Biochemist: What are the target and the starting design?

Structural biologist: The target is an acyl-CoA N-acyltransferase from Gloeophyllaceae, possibly a single domain, and the binder is a 92-residue minibinder.

Target: MPNTSKATRYVAIETRRLILRTPTLSDAPAYAALFSNPLNYEHEPHKPSNPSVEHYERVLSSFIEGTHKRKSAVLTICLKDGEEIIGTGGFNSIFTRKPGNVRIGDAGFMIDSAHWRKGYAKEAVAAMLDWAFIPSSLARRGQPAIDVVVFESLAANDRIKGLLSGCFGFQATLRDGGFGAEQVWEITRADWLKRSTMMGLPDGDIPFPASLRPDPQAAGT

Starting binder: LRVELEDPLSPRVYPFIVFLDGTPKRFRLFLKIISIKGNLVHAKVYAPDGFVIGNVEKEWPPDVSLEELLKEMIEELYEEQRERFFAYFEEE

Predicted starting complex, target first:
Amino acid sequence: MPNTSKATRYVAIETRRLILRTPTLSDAPAYAALFSNPLNYEHEPHKPSNPSVEHYERVLSSFIEGTHKRKSAVLTICLKDGEEIIGTGGFNSIFTRKPGNVRIGDAGFMIDSAHWRKGYAKEAVAAMLDWAFIPSSLARRGQPAIDVVVFESLAANDRIKGLLSGCFGFQATLRDGGFGAEQVWEITRADWLKRSTMMGLPDGDIPFPASLRPDPQAAGT
Amino acid sequence: LRVELEDPLSPRVYPFIVFLDGTPKRFRLFLKIISIKGNLVHAKVYAPDGFVIGNVEKEWPPDVSLEELLKEMIEELYEEQRERFFAYFEEE
Repeated sequence: MPNTSKATRYVAIETRRLILRTPTLSDAPAYAALFSNPLNYEHEPHKPSNPSVEHYERVLSSFIEGTHKRKSAVLTICLKDGEEIIGTGGFNSIFTRKPGNVRIGDAGFMIDSAHWRKGYAKEAVAAMLDWAFIPSSLARRGQPAIDVVVFESLAANDRIKGLLSGCFGFQATLRDGGFGAEQVWEITRADWLKRSTMMGLPDGDIPFPASLRPDPQAAGT
Repeated sequence: LRVELEDPLSPRVYPFIVFLDGTPKRFRLFLKIISIKGNLVHAKVYAPDGFVIGNVEKEWPPDVSLEELLKEMIEELYEEQRERFFAYFEEE
């Protein structure tokens, strides 16, 4: 029996102010609201076509299954106090590149515009990176043991550039990406270790070790 | 699964309509070629709502057209990510 491949089917990451967790179907109204707010997808190549609660129930069901099968880890971002959902983030796709068996996390995040400029994106991204980069030999709590995290956006997205290049100091590559000019960050475990050490993360922004929480749906039965 | 190419948006971005066999259900997705290293092609596939459905790598044999390769990549991704595709087939 593989000793690590069946360790977890639910992700919960705690920070000073946030919980990043595997979605539940009851999150669907919040996702419909997030994707109905045009400020939240201002820099996406296309507008969401169907932001209904029923649509997001199906989408969230697929995110739950993807986390269970370790093919993705798309998480709901909540304020720790009061359970308000403020966004979504994590790894839309986790895959192995050949040759060399390099594990890639295709990352993204969205914080609702009502919660911008409060440091939540920085806190969430730091937590995502810390969770992703726990080495496979130590990944006992559902961590994906990603070797390289990739963020990709349209080059016009100055908010993500200010965060990833400005705050974190990661280097972007610019390219013509088909949806327009794009910026791409490829972040290694070594890059993150160096940057998190140099940053001297302030209290409250220091990532906590990933924790596993009981599935909230199962806990009530 | 039946897959039909639409007009490319760029040399890297290819819209497709995918159809679920035995039903009238369909949706549009976007395949983006990320890299070609030798004959190893890496593509990323986006759903209509902007979420990434997945990534797929595939060898490109010399006797296979680009269109045929990209369709095969979508079919391979479908076998891997059926639940993601089904989330979008339920929209009509």

All structures and outcomes here come from computation, and none has been confirmed by experiment.

The binder's sheet lies against the target's strands, where its K32 and K44 form salt bridges with the target's E152 and, respectively, E182 and D106. Its F51 rests on the target's F35, V59 and F63, and its second helix runs along the target's helix around R58 and S62.

Biochemist: What does the mutant Y46F/E57L/E91L do?

Structural biologist: In the binder, Y46 hydrogen-bonds to the target's E152, E57 to its K98 backbone and E91 to its H55. Predicted binding is greatly reduced, with no reliable placement of the binder. Each swap removes a polar group, so lost hydrogen bonds may be responsible.

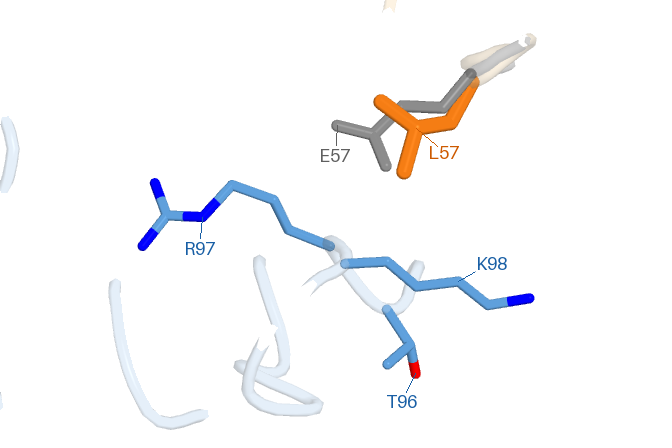
E57L overlaid on the parent's pose near target T96, R97 and K98, with the old side chain gray, the new orange and target residues blue. In every panel, a dashed line is a polar contact in that particular model; a bond that most other predictions lack is treated as absent in the text.

Biochemist: And F30L?

Structural biologist: F30, on a binder strand, leans against the target's H46. Predicted binding is essentially unchanged. Leucine makes no lasting contact and the pose shifts, so the ring seems dispensable.

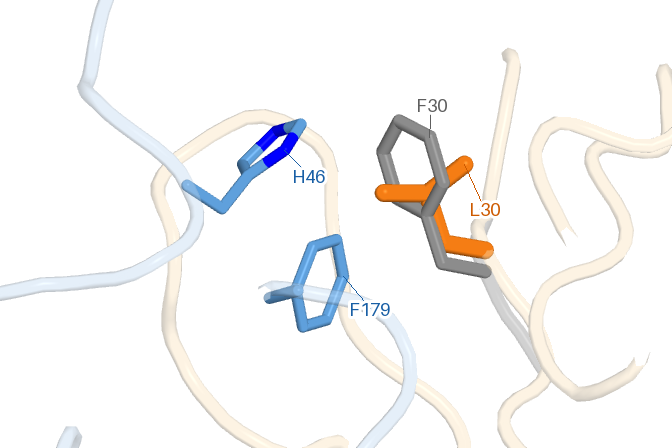
F30L near target H46 and F179.

Biochemist: How about D49E/E83K/E90Q?

Structural biologist: The binder's D49 hydrogen-bonds to target H55, E83 lies against target S62 and E65, and E90 against target R58. This mutant underperforms in silico. Its pose is uncertain, so I can't single out a swap.

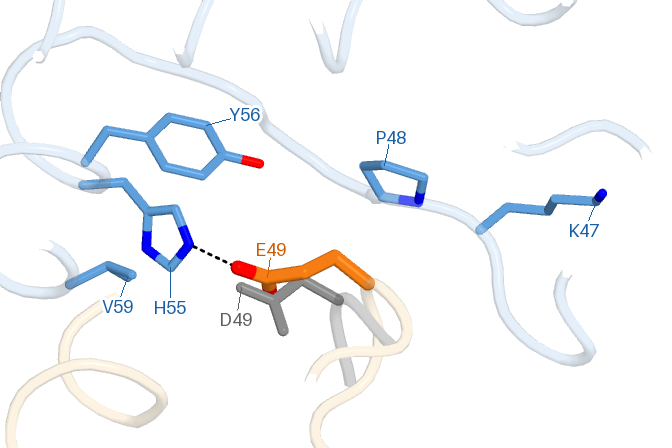
D49E near target P48, H55 and V59.

Biochemist: What about F51M/E90D?

Structural biologist: These binder loop residues touch the target's hydrophobic patch and R58, respectively. Predicted binding stays about level. Methionine covers the same patch and reaches target Y56, while aspartate remains against R58. Preserving hydrophobicity and charge probably suffices.

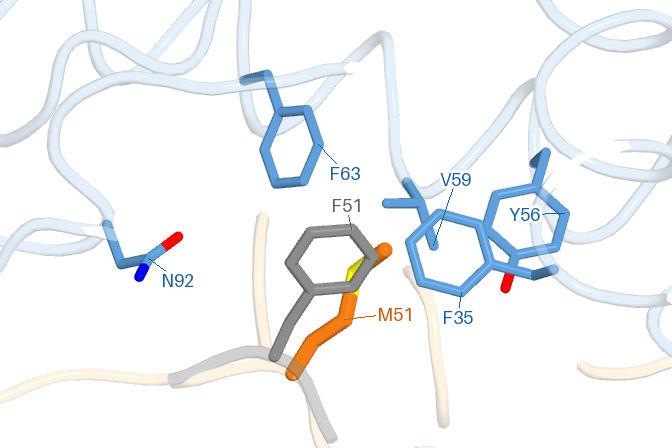
F51M among target F35, Y56, V59 and F63.

Biochemist: And F30L/E80Q/A87E?

Structural biologist: Besides F30 on target H46, this changes E80, whose backbone bonds to target K71, and A87, which sits against target R58 and V59. It is expected to reduce affinity sharply, and no dependable pose emerges. F30L alone is tolerated, so suspicion falls on the others. Glutamate may crowd alanine's space.

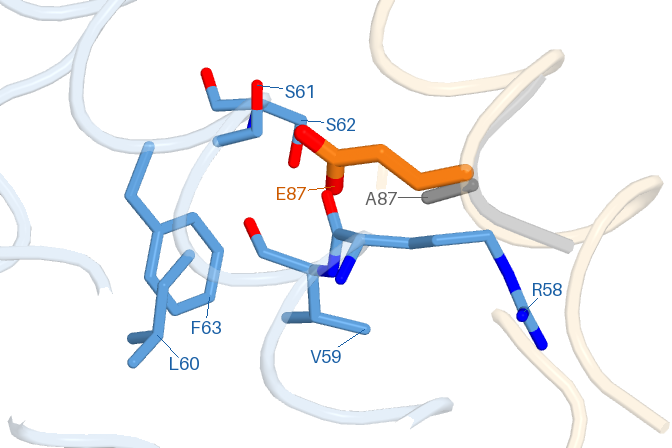
A87E overlaid on the parent's pose near target R58, V59 and S62.

Biochemist: What happens with R12I/R84E?

Structural biologist: The binder's R12 bonds to the backbone of target D176. Its R84 touches target S62 and F63 and hydrogen-bonds to S72 and the N92 backbone. Predicted binding is about the same. Isoleucine settles on target G177 and G178, while glutamate keeps only S62. Either those bonds matter little or the new packing compensates.

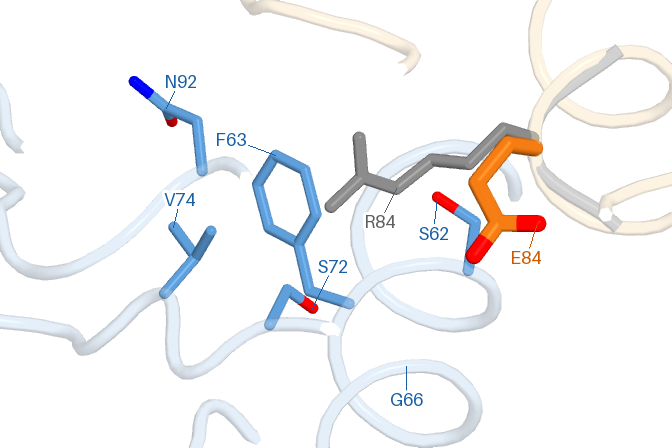
R84E near target S62, F63, S72 and N92.

Biochemist: And P15I/F86A?

Structural biologist: P15 is in a binder strand and F86 in its second helix, neither consistently touching the target. The mutant outperforms by a wide margin in silico and becomes the parent sequence. The new residues make no steady contact either, and although binder D49 now packs against target H55, contacts hardly explain the gain. Isoleucine suits a strand better than proline, and alanine favors helices, so the binder's own fold may benefit.

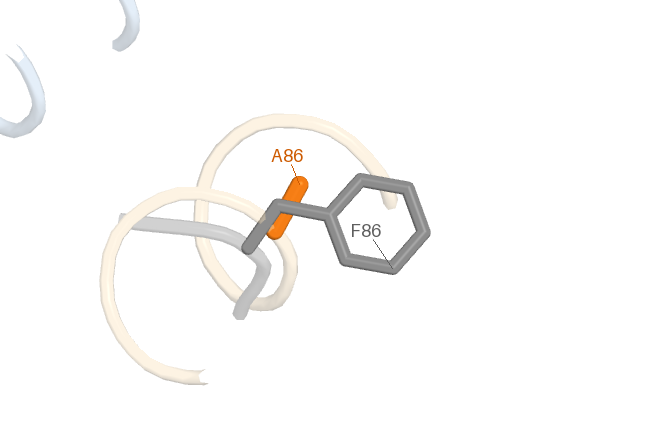
F86A, with no target residue close enough to draw.

Biochemist: What does K37E do on that background?

Structural biologist: The binder's K37 starts out near target R97, a like charge, but has no stable contact in this parent. The swap is expected to reduce affinity. Yet both E37 and binder E57 now form salt bridges with R97. D49 loses its packing on target H55, so the new pairing may cost fit elsewhere.

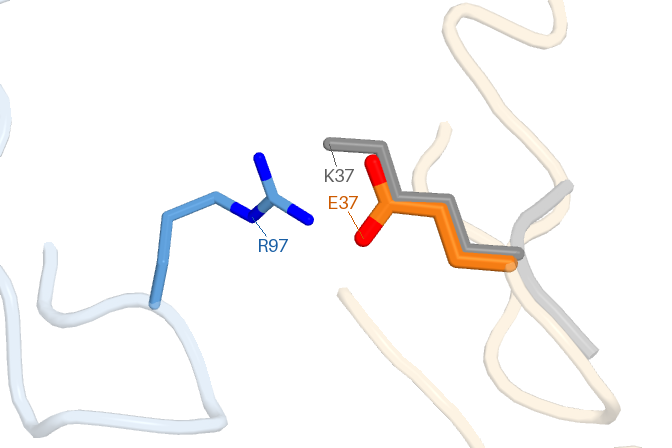
K37E beside target R97.

Biochemist: And E90V?

Structural biologist: E90 rests on the target's R58. Predicted binding is reduced. Valine still touches R58, but binder E91 lets go of target H55, and binder K32 of target F179. An acid probably suits the arginine better, consistent with aspartate being tolerated.

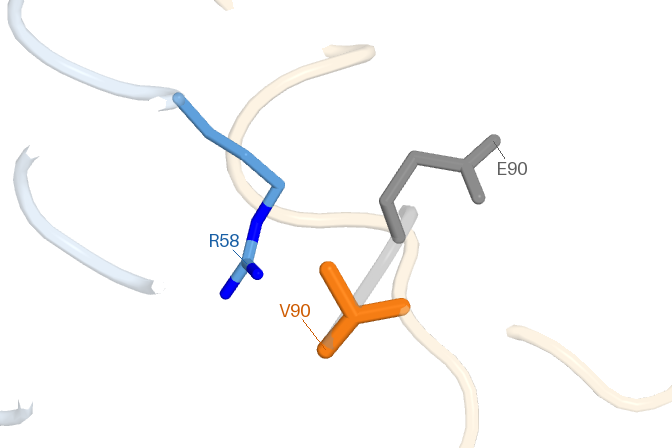
E90V beside target R58.

Biochemist: How does A87P fare?

Structural biologist: A87, late in the binder's second helix, packs against target R58 and bonds to it through its backbone. Proline is expected to enhance affinity, and joins the parent sequence. It keeps those contacts and adds target V59 and S62, while binder E83 reaches target K69. The compact ring likely fills the space better.

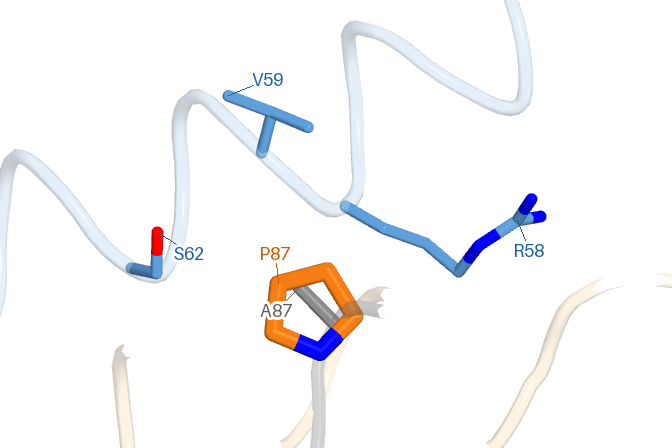
A87P against target R58, V59 and S62.

Biochemist: And K44R?

Structural biologist: The binder's K44 bridges the target's D106 and E152. Predicted binding is drastically reduced. Arginine makes the same salt bridges, so the contacts offer no explanation. Perhaps its broad guanidinium group fits between the acids less well than lysine's small tip.

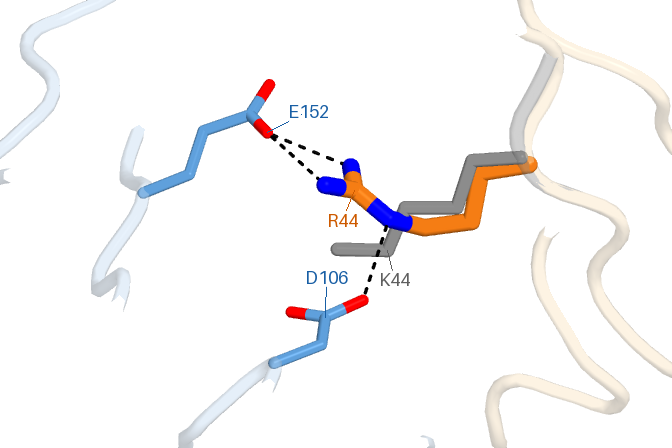
K44R with target D106 and E152.

Biochemist: What about Q81I/R84E?

Structural biologist: The binder's Q81 touches target K71, while R84 touches target F63 and bonds to the N92 backbone. The mutant underperforms badly in silico, without a trustworthy pose. R84E is tolerated alongside R12I in the starting design, so Q81I, the combination or the changed background could be responsible.

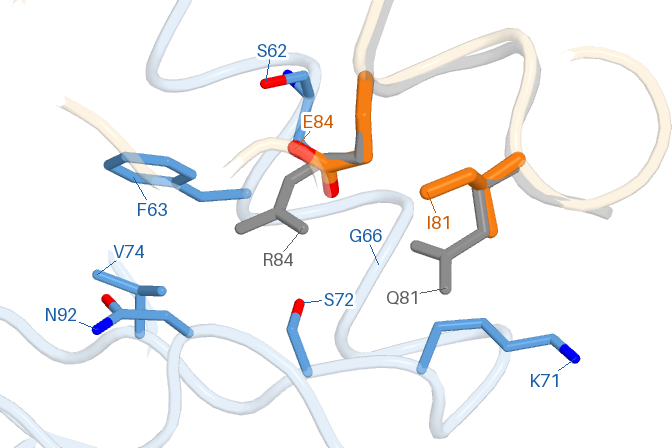
Q81I and R84E near target F63, K71 and N92.

Biochemist: And R12L/K32L?

Structural biologist: The binder's R12 now only grazes target D176 and G178. Its K32 pairs with target E152 and E182, but also sits near R175. Predicted binding is roughly unchanged. L12 lies on target G177 and G178, L32 on F179, and binder E90 gains a salt bridge to target R58. These contacts, with less repulsion from R175, may offset the lost bridges.

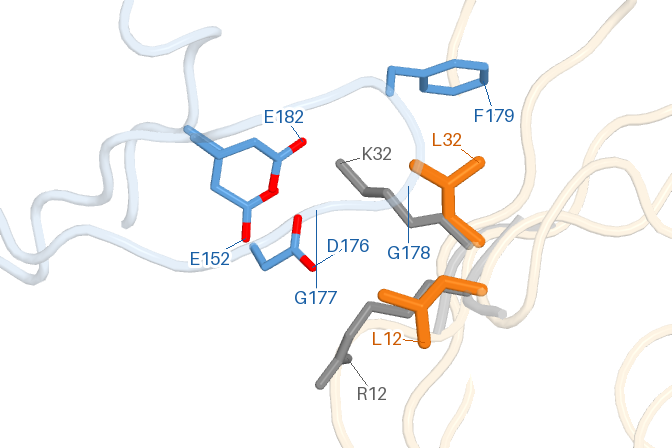
R12L and K32L near target E152, G177, G178, F179 and E182.

Biochemist: What does I34M/D49R/Q81R do?

Structural biologist: The binder's I34, D49 and Q81 touch the target's R175, H55 and K71, respectively. Together the swaps are expected to reduce affinity greatly. M34 only brushes the target, R81 adds a bond to target S72, and R49 abandons H55 for target P48, S49 and P51. Binder F51 also loses target Y56 and V59, so the long arginine at 49 may displace their shared loop, though it isn't tested alone.

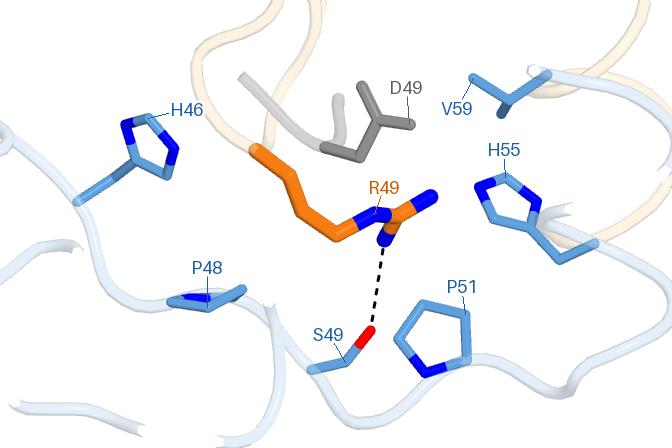
D49R near target P48, S49, P51 and H55.

Biochemist: And R12K/L40Y/E57V?

Structural biologist: The binder's R12 skims target D176, L40 touches target K98, and E57 lies on target R97 and bonds to the K98 backbone. Predicted binding is improved, and all three swaps are kept. K12 bonds to the D176 backbone, Y40 covers K98 and P99, and V57 packs against target F95 and K98. Broader nonpolar packing may help, but the credit can't be divided. The gain also suggests that E57's hydrogen bond is dispensable.

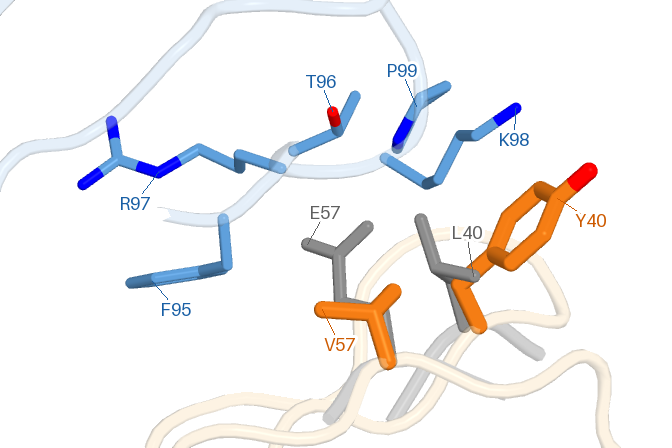
L40Y and E57V near target F95, R97, K98 and P99.

Biochemist: Which design comes out best overall?

Structural biologist: That mutant, carrying R12K/P15I/L40Y/E57V/F86A/A87P. It far outperforms the start in silico, with a confidently predicted interface.

Final binder: LRVELEDPLSPKVYIFIVFLDGTPKRFRLFLKIISIKGNYVHAKVYAPDGFVIGNVVKEWPPDVSLEELLKEMIEELYEEQRERFAPYFEEE

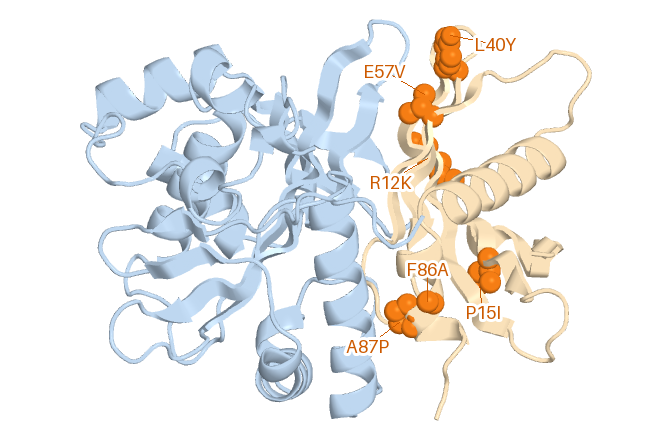
The final complex, with the target pale blue, the binder pale orange and side chains that differ from the start as orange spheres.

Biochemist: So what does this target want from a binder?

Structural biologist: The predictions favor lysine at binder position 44 for the target's D106 and E152, and a sizable hydrophobic residue at 51 for its F35, V59 and F63 patch. Along the target's helix, they favor a compact proline at 87 and an acid at 90 beside R58. Aspartate at 49, facing target H55, and glutamine at 81 are worth keeping, though the evidence comes from combined swaps.

They also favor, as groups, I15 with A86 away from the interface, and K12 with Y40 and V57, the latter two covering the target's surface from F95 to P99. Binder positions 12, 30 and 32 look more forgiving. The swaps to avoid are K44R, E90V and K37E, which lower predicted binding even while keeping or adding contacts of their own.